# Mutating a nanobody against an epoxide hydrolase domain

The binder, a nanobody, covers strands rich in aromatic side chains, neighbouring loops and a helical stretch. This surface belongs to a limonene-1,2-epoxide hydrolase domain-containing protein from Pseudomonadota. All structures and outcomes here come from computation, not laboratory measurement.

Target: MRHCRENVRKFHCDFGIGNKFTVDWTVVHIAGAGNVVLNERNDIFLHENGWRITLPVMVTVTVENGVITVWRDYFDPADFDRQLNQIGK

Starting binder: QLQLVESGGGLVQAGGSMRLSCAASRNIRYDIAGWHRQAPGKQRELVAKIFLNYPDYADSVKGRFTISRDNTKNTVYLQMNSLKVEDTAVYYCAAFSPFRMLSYWGQGTQVTVSS

Computed backbone of the complex, before any changes:
């Protein structure tokens, strides 16, 4: 069962049974440009065994008529993979 | 937008094996991918899921089923061994994006285990 909690600049999501990970979205900066919201996040993927990946993410969200119509996320996949490869070393 | 298409289901005798595949329309390397099943008259239940290199399984299938993925083909697999009649269900592929908090579902594939 997934449990997600939200506060002003932070989201927590527990991925429940199986992959016992949490993800923590920490908004660093947020700005608006017309109907686009831009934000810089630090995302932390934490496994229950204590291992973690810290990933900077840039996000753009387009809102039209009160709904999200476009979501883009930008991060470095090589950075993510490098941290993955260090687990168990 | 993510589309998921399951394949590999069908009829199999108890004790047999079957492999399900789930083809994704984009890279799902960083999504949580998994399989759920629903038997007639029962609630849909999680069978297996995988995030990064960490698989996990429902107790009822541990030791019999193996989830895996091939990120170069955007495909998730469920290898089902030692099948039992109670494994009979429609099997759904699912993915969850931890960057968007969105879930995506396939249309399902029937698995029927006969005694």
């Amino acid at each position: 069962m997934r449990h997600c909690r939200e506060n002003v600049r932070k989201f927590h999501c527990d991925f429940g049974i199986g992959n016992k990970f949490t993800v923590d979205w920490t908004v660093v900066h947020i700005a608006g440009a017309g109907n686009v919201v831009l934000n810089e996040r630090n995302d932390i993927f934490l496994h229950e065994n204590g291992w973690r990946i810290t990933l900077p993410v840039m996000v753009t969200v387009t809102v039209e008529n009160g709904v999200i119509t476009v979501w883009r996320d930008y991060f470095d996949p090589a950075d993510f993979d490098r941290q993955l490869n260090q687990i168990g070393k | 937008q993510l589309q998921l298409v399951e394949s590999g289901g069908g009829l199999v005798q108890a004790g047999g094996s079957m492999r399900l595949s789930c083809a994704a329309s984009r890279n799902i390397r960083y999504d949580i991918a998994g399989w759920h099943r629903q038997a007639p008259g029962k609630q849909r239940e999680l069978v297996a899921k995988i995030f990064l290199n960490y698989p996990d399984y429902a107790d009822s299938v541990k030791g019999r089923f193996t989830i895996s993925r091939d990120n170069t083909k955007n495909t998730v697999y469920l290898q089902m061994n030692s099948l039992k009649v109670e494994d009979t269900a429609v099997y759904y592929c699912a993915a969850f994006s931890p960057f968007r908090m969105l879930s995506y579902w396939g249309q399902g594939t029937q698995v029927t285990v006969s005694s």

Numbering is sequential along each chain, not by antibody convention. Each variant mutates the best binder design so far and is compared with it.

## Phenylalanine 96 to glutamate, arginine 100 to tyrosine

Q: In CDR3, Phe96 touches target Phe15, while Arg100 grips target Trp71 and forms a salt bridge with Asp73. Would these mutations compromise the hold?

A: Yes, binding is predicted to weaken, and no reliable pose emerges. Losing either the ring or the salt bridge could be responsible.

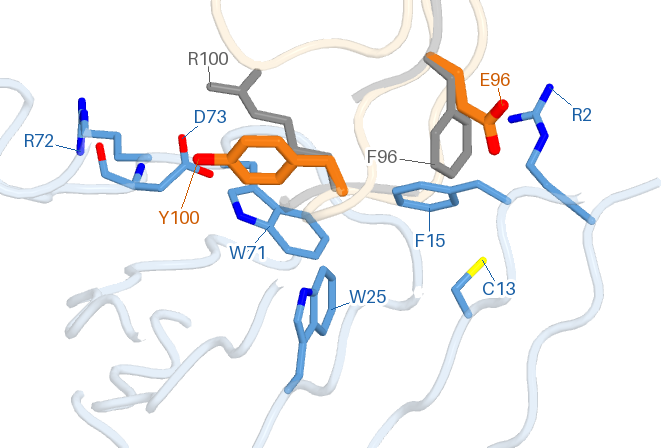
Phenylalanine 96 to glutamate and arginine 100 to tyrosine on the earlier pose, with old side chains gray, new ones orange and target residues, including Phe15 and Asp73, blue. Here and below, any dashes link polar atoms that lie close in one sampled model; the text follows the consensus of the predictions, so the two can differ.

## Phenylalanine 51 to glutamine, aspartate 56 to threonine

Q: In CDR2, Phe51 meets target Phe21 and Phe45, and Asp56 grazes target Asn19. Does this variant gain or lose affinity?

A: Neither; predicted affinity barely moves. Gln51 hydrogen-bonds to the target backbone at Lys20 and Phe21, and Thr56 touches target Ile17. Polar bonds may offset lost aromatic packing.

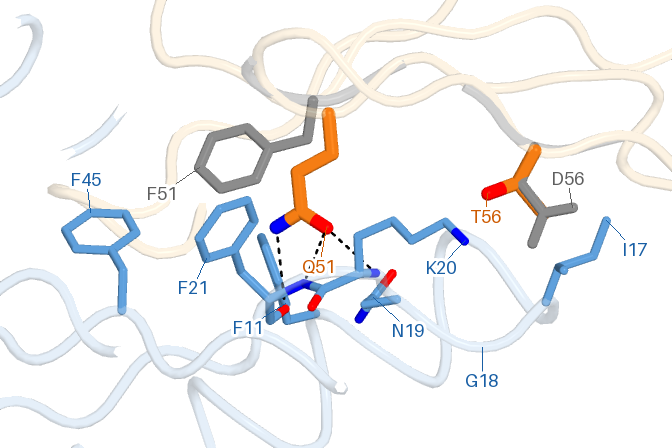
Phenylalanine 51 to glutamine and aspartate 56 to threonine, near target Ile17 and Phe21.

## Arginine 100 to tryptophan

Q: Arg100 bonds to target Asp73 and the backbone of Trp71. True or false: this mutation changes binding very little?

A: False; modelled binding deteriorates, leaving the pose uncertain. Tryptophan probably cannot replace the charge pairing.

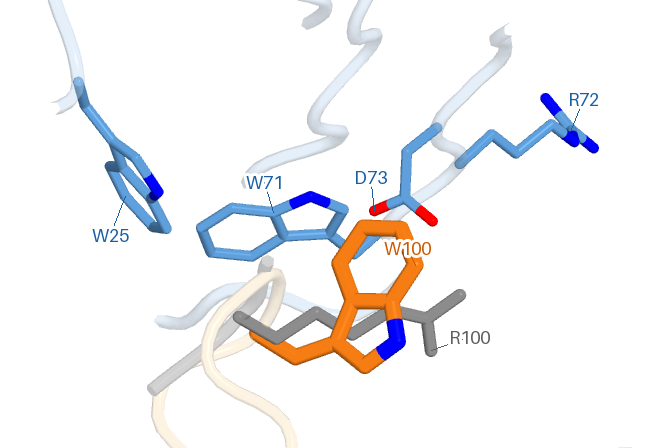
Arginine 100 to tryptophan on the earlier pose, near target Trp71 and Asp73.

## Tyrosine 54 to phenylalanine

Q: Tyr54 in CDR2 rests against target Phe21, His47 and Trp51. How would removing its hydroxyl change the interaction?

A: It is predicted to strengthen it, and the mutation is kept. Phe54 still meets target His47 and Trp51, which may favor a less polar ring.

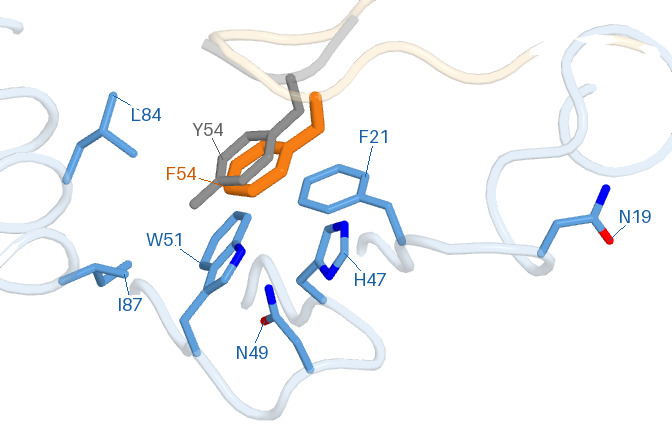
Tyrosine 54 to phenylalanine, near target His47 and Trp51.

## Alanine 94 to valine

Q: Ala94 in CDR3 touches target Phe15. Is valine a gain or a loss, in your view?

A: Seemingly neither; the prediction is a wash. Val94 makes no consistent target contact, so its extra carbons probably add little.

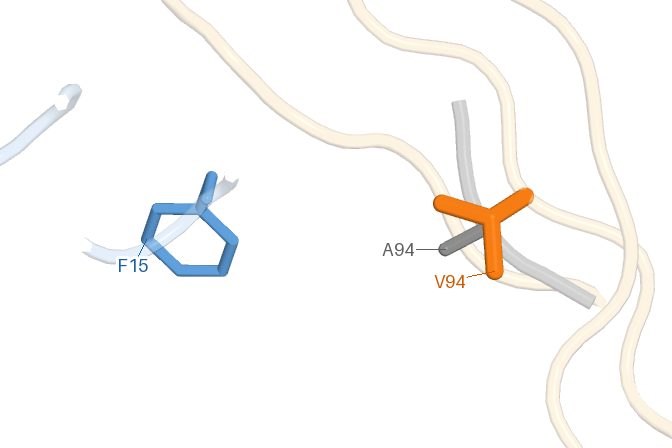
Alanine 94 to valine, near target Phe15.

## Alanine 94 to tryptophan, methionine 101 to glycine

Q: Ala94 meets target Phe15, and Met101, also in CDR3, meets target Phe11 and Trp25. Would this pair loosen the hold?

A: Unlikely; the hold is expected to tighten, and both mutations carry forward. Trp94 lies against target Phe15, and the Gly101 backbone hydrogen-bonds to target Arg2. The larger ring, a freer loop or both may help.

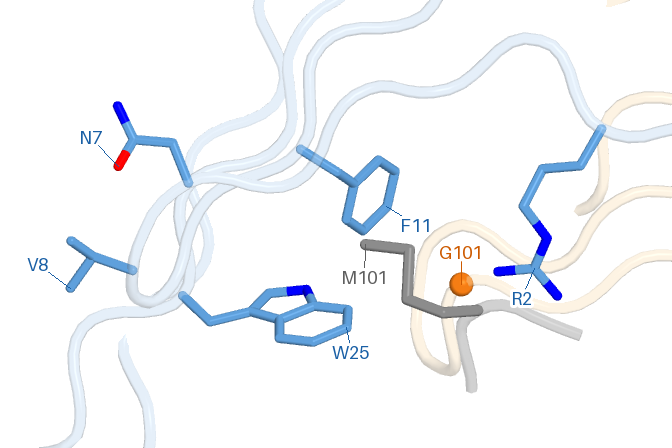
Methionine 101 to glycine, near target Arg2, Phe11 and Trp25.

## Leucine 52 to tyrosine, phenylalanine 99 to aspartate

Q: Leu52 in CDR2 touches target Phe80 and Leu84. Phe99 in CDR3 sits among target Phe45, Leu55, Val57 and Phe75. Is affinity gained or lost?

A: Predicted affinity falls sharply, with no dependable pose. A charge in that greasy pocket is the likely cause, though neither mutation is tested alone.

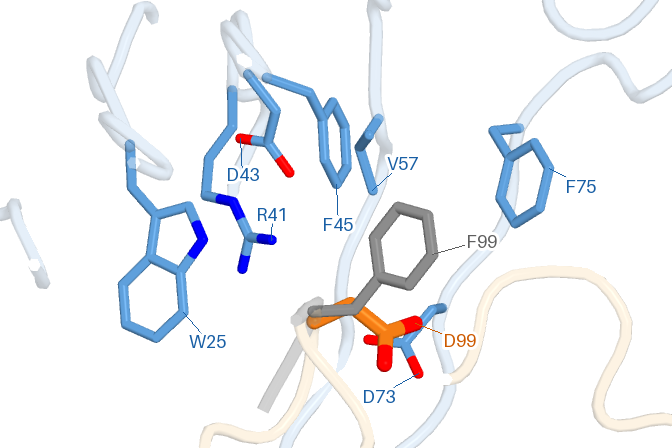
Phenylalanine 99 to aspartate on the earlier pose, near target Phe45 and Phe75.

## Lysine 49 to leucine, leucine 52 to tyrosine

Q: Lys49 in CDR2 contacts target Phe15, Ile17 and the Asn19 backbone, while Leu52 contacts target Phe80 and Leu84. True or false: binding hardly changes?

A: False; computed binding improves, and both are kept. Leu49 only brushes target Gly16, but Tyr52 hydrogen-bonds to target Asp81 and Asn85 while touching Leu84. This may anchor the binder on the helix, although Leu49 could contribute too.

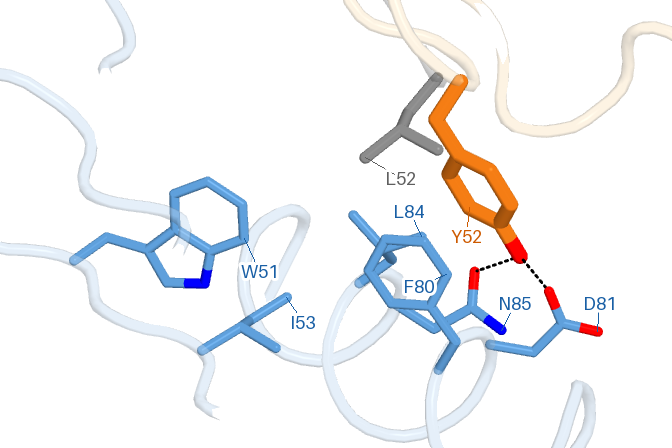
Leucine 52 to tyrosine, near target Asp81, Leu84 and Asn85.

## Tyrosine 52 to serine, aspartate 56 to tyrosine

Q: Tyr52 bonds to target Asp81 and Asn85, and Asp56 now bonds to the target backbone from Ile17 to Asn19. How would these mutations change the interaction?

A: They are predicted to weaken it greatly. Ser52 touches only target Leu84, while Tyr56 meets target Asn19 and bonds to His47. That probably cannot repay both lost sets of hydrogen bonds.

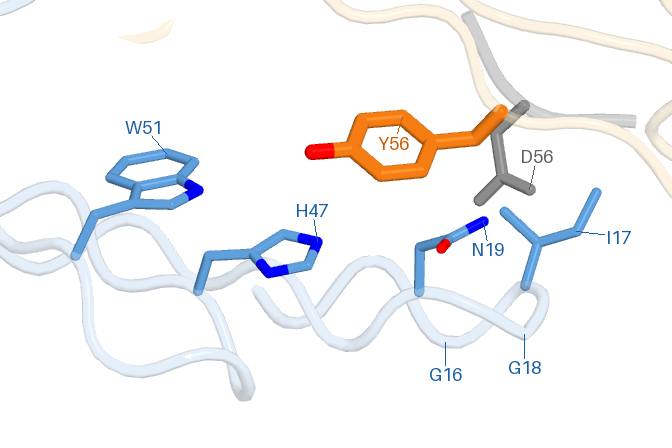
Aspartate 56 to tyrosine, near target Asn19 and His47.

## Aspartate 56 to asparagine

Q: Asp56 hydrogen-bonds along that same target loop. Would you call its neutral counterpart a gain or a loss?

A: Seemingly neither, as modelled. Asn56 touches target Ile17 and Gly18 without those bonds, suggesting they are dispensable.

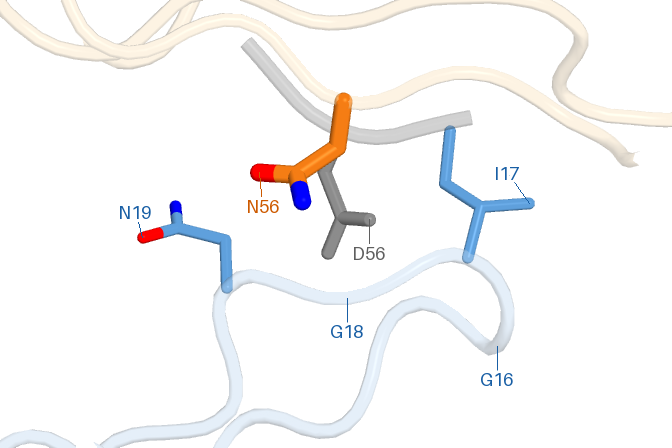
Aspartate 56 to asparagine, near target Ile17, Gly18 and Asn19.

## Arginine 100 to tyrosine

Q: Arg100 still engages target Trp71 and Asp73. Would tyrosine compromise the hold?

A: Yes, the predicted hold weakens. Tyr100 leans on target Trp71 but loses the backbone bond and salt bridge, so packing alone seems insufficient.

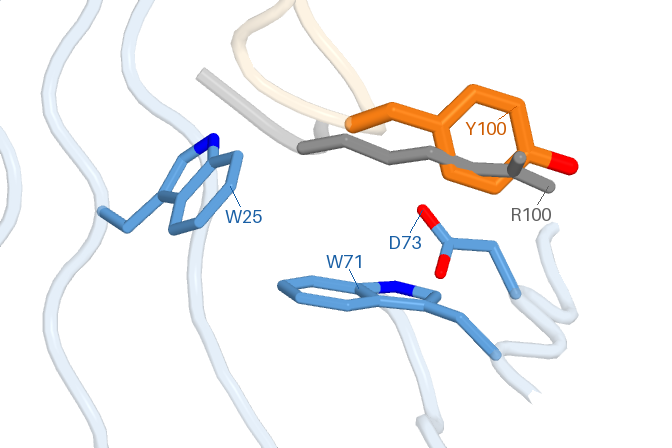
Arginine 100 to tyrosine, near target Trp71 and Asp73.

## Tyrosine 30 to arginine, phenylalanine 99 to tyrosine

Q: Tyr30 in CDR1 lies along the target helix, bonding to its Pro77 and Asp81, while Phe99 fills the hydrophobic pocket. Does affinity rise or fall?

A: Computed affinity falls steeply. Arg30 pairs with target Asp81 but loses target Phe75 and Leu84. Tyr99 loses target Phe45, Leu55 and Val57. Poorer packing at either site could explain it.

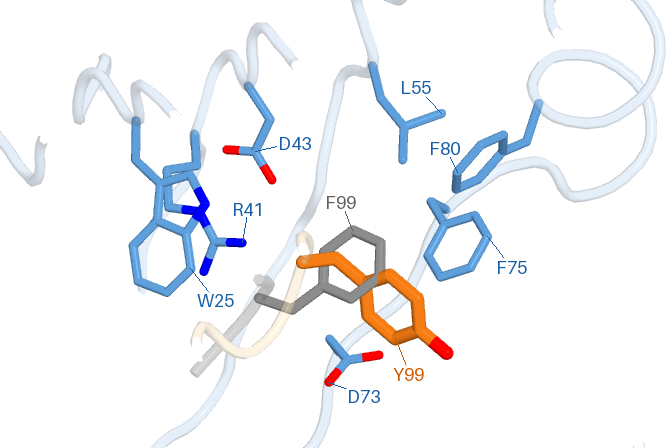
Phenylalanine 99 to tyrosine, near target Asp73, Phe75 and Phe80.

## Tyrosine 52 to aspartate, phenylalanine 96 to tyrosine

Q: Tyr52 bonds to target Asp81 and Asn85, and Phe96 now touches target Cys13. True or false: these mutations matter little?

A: False; predicted binding deteriorates badly, and no trustworthy pose remains. Asp52 may repel target Asp81, while the role of binder Tyr96 is unresolved.

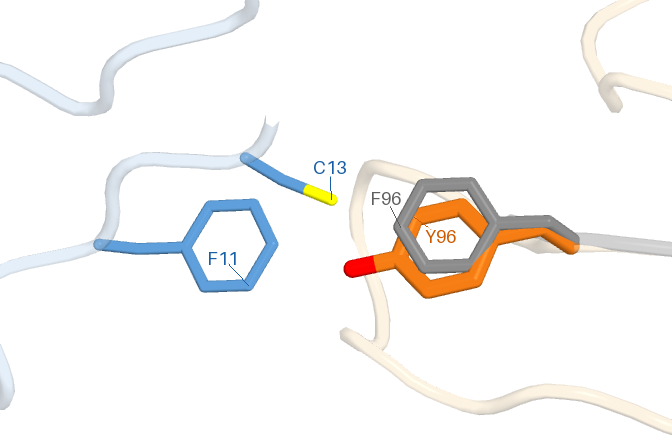
Phenylalanine 96 to tyrosine on the earlier pose, near target Phe11 and Cys13.

## Phenylalanine 99 to glutamate, arginine 100 to alanine

Q: Phe99 occupies the pocket, and Arg100 pairs with target Asp73. How would the interaction respond?

A: It is expected to weaken greatly. Glu99 puts negative charge beside target Asp73, and Ala100 merely touches target Trp71. Repulsion probably compounds the lost packing and salt bridge.

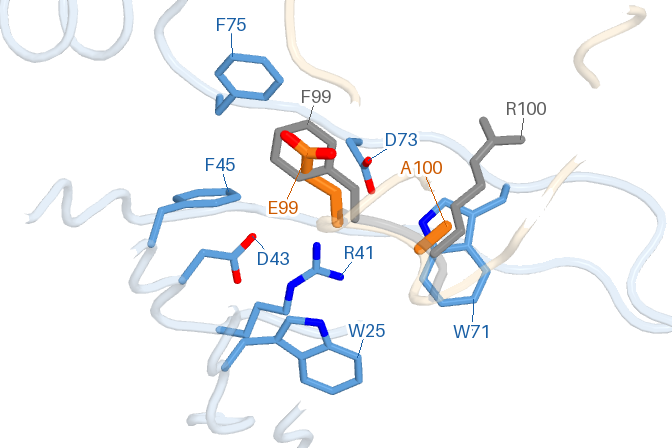
Phenylalanine 99 to glutamate and arginine 100 to alanine, near target Trp71 and Asp73.

## Proline 98 to tyrosine, phenylalanine 99 to tryptophan

Q: Pro98, beside the pocket-filling Phe99 in CDR3, contacts target Val23, Phe45 and Trp25. Do you expect a gain or a loss?

A: Seemingly a loss in predicted binding. Tyr98 bonds to target Asp43 and Trp99 to target Asp73, but most pocket contacts vanish. The larger rings may fit poorly.

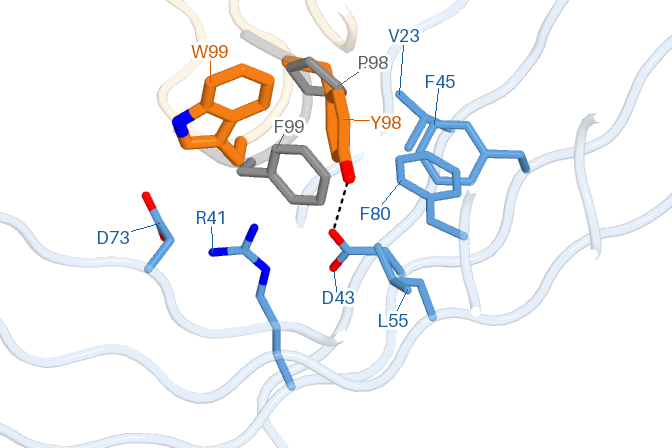
Proline 98 to tyrosine and phenylalanine 99 to tryptophan, near target Asp43 and Asp73.

## Glycine 101 to isoleucine

Q: Gly101 only skims target Phe11 and Trp25. Would isoleucine compromise the hold?

A: Yes, the modelled hold loosens. Ile101 packs against target Phe11, Cys13 and Trp25, but binder Phe51 and Asp56 lose contacts. The branched side chain may shift the binder.

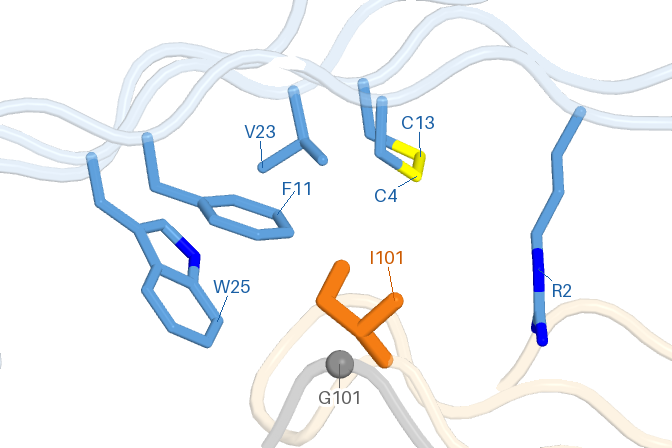
Glycine 101 to isoleucine, near target Phe11, Cys13 and Trp25.

## Tyrosine 52 to methionine, phenylalanine 99 to methionine

Q: Tyr52 bonds to the target helix, and Phe99 fills the pocket. Does this variant gain or lose affinity?

A: It loses much of its predicted affinity. Met52 touches target Phe80 and Leu84 without hydrogen bonds, and Met99 packs against only target Phe45 and Phe75. Flexible hydrophobic chains seem unable to replace both rings.

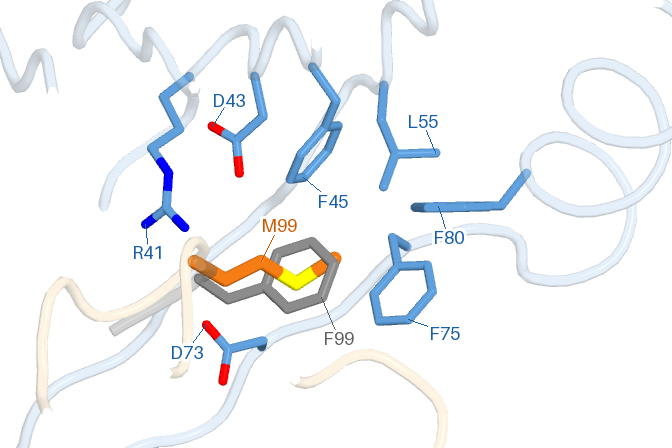
Phenylalanine 99 to methionine, near target Phe45 and Phe75.

## What this target wants

The best design overall combines lysine 49 to leucine, leucine 52 to tyrosine, tyrosine 54 to phenylalanine, alanine 94 to tryptophan and methionine 101 to glycine. It is predicted to bind far better than the start, with a confidently modelled interface.

Final binder: QLQLVESGGGLVQAGGSMRLSCAASRNIRYDIAGWHRQAPGKQRELVALIFYNFPDYADSVKGRFTISRDNTKNTVYLQMNSLKVEDTAVYYCWAFSPFRGLSYWGQGTQVTVSS

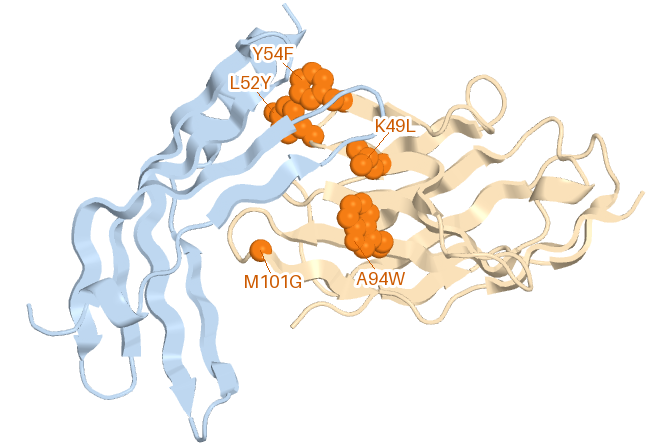
The final complex, with the target pale blue, the binder pale orange and mutated side chains as orange spheres.

The predictions favor binder Phe99 in the hydrophobic pocket and Arg100 against target Asp73. Along the target helix, they favor binder Tyr30 and Tyr52, which combine ring packing with hydrogen bonds to target Asp81. They prefer phenylalanine to tyrosine at binder position 54 and support Trp94 with Gly101 as a pair. Positions 51 and 56 tolerate some neutral polar replacements.

The predictions argue against acidic side chains at 52 or 99, losing the positive charge at 100, and branched bulk at 101. Every variant replacing Phe99 or Tyr52 fares worse, although each also carries a second mutation.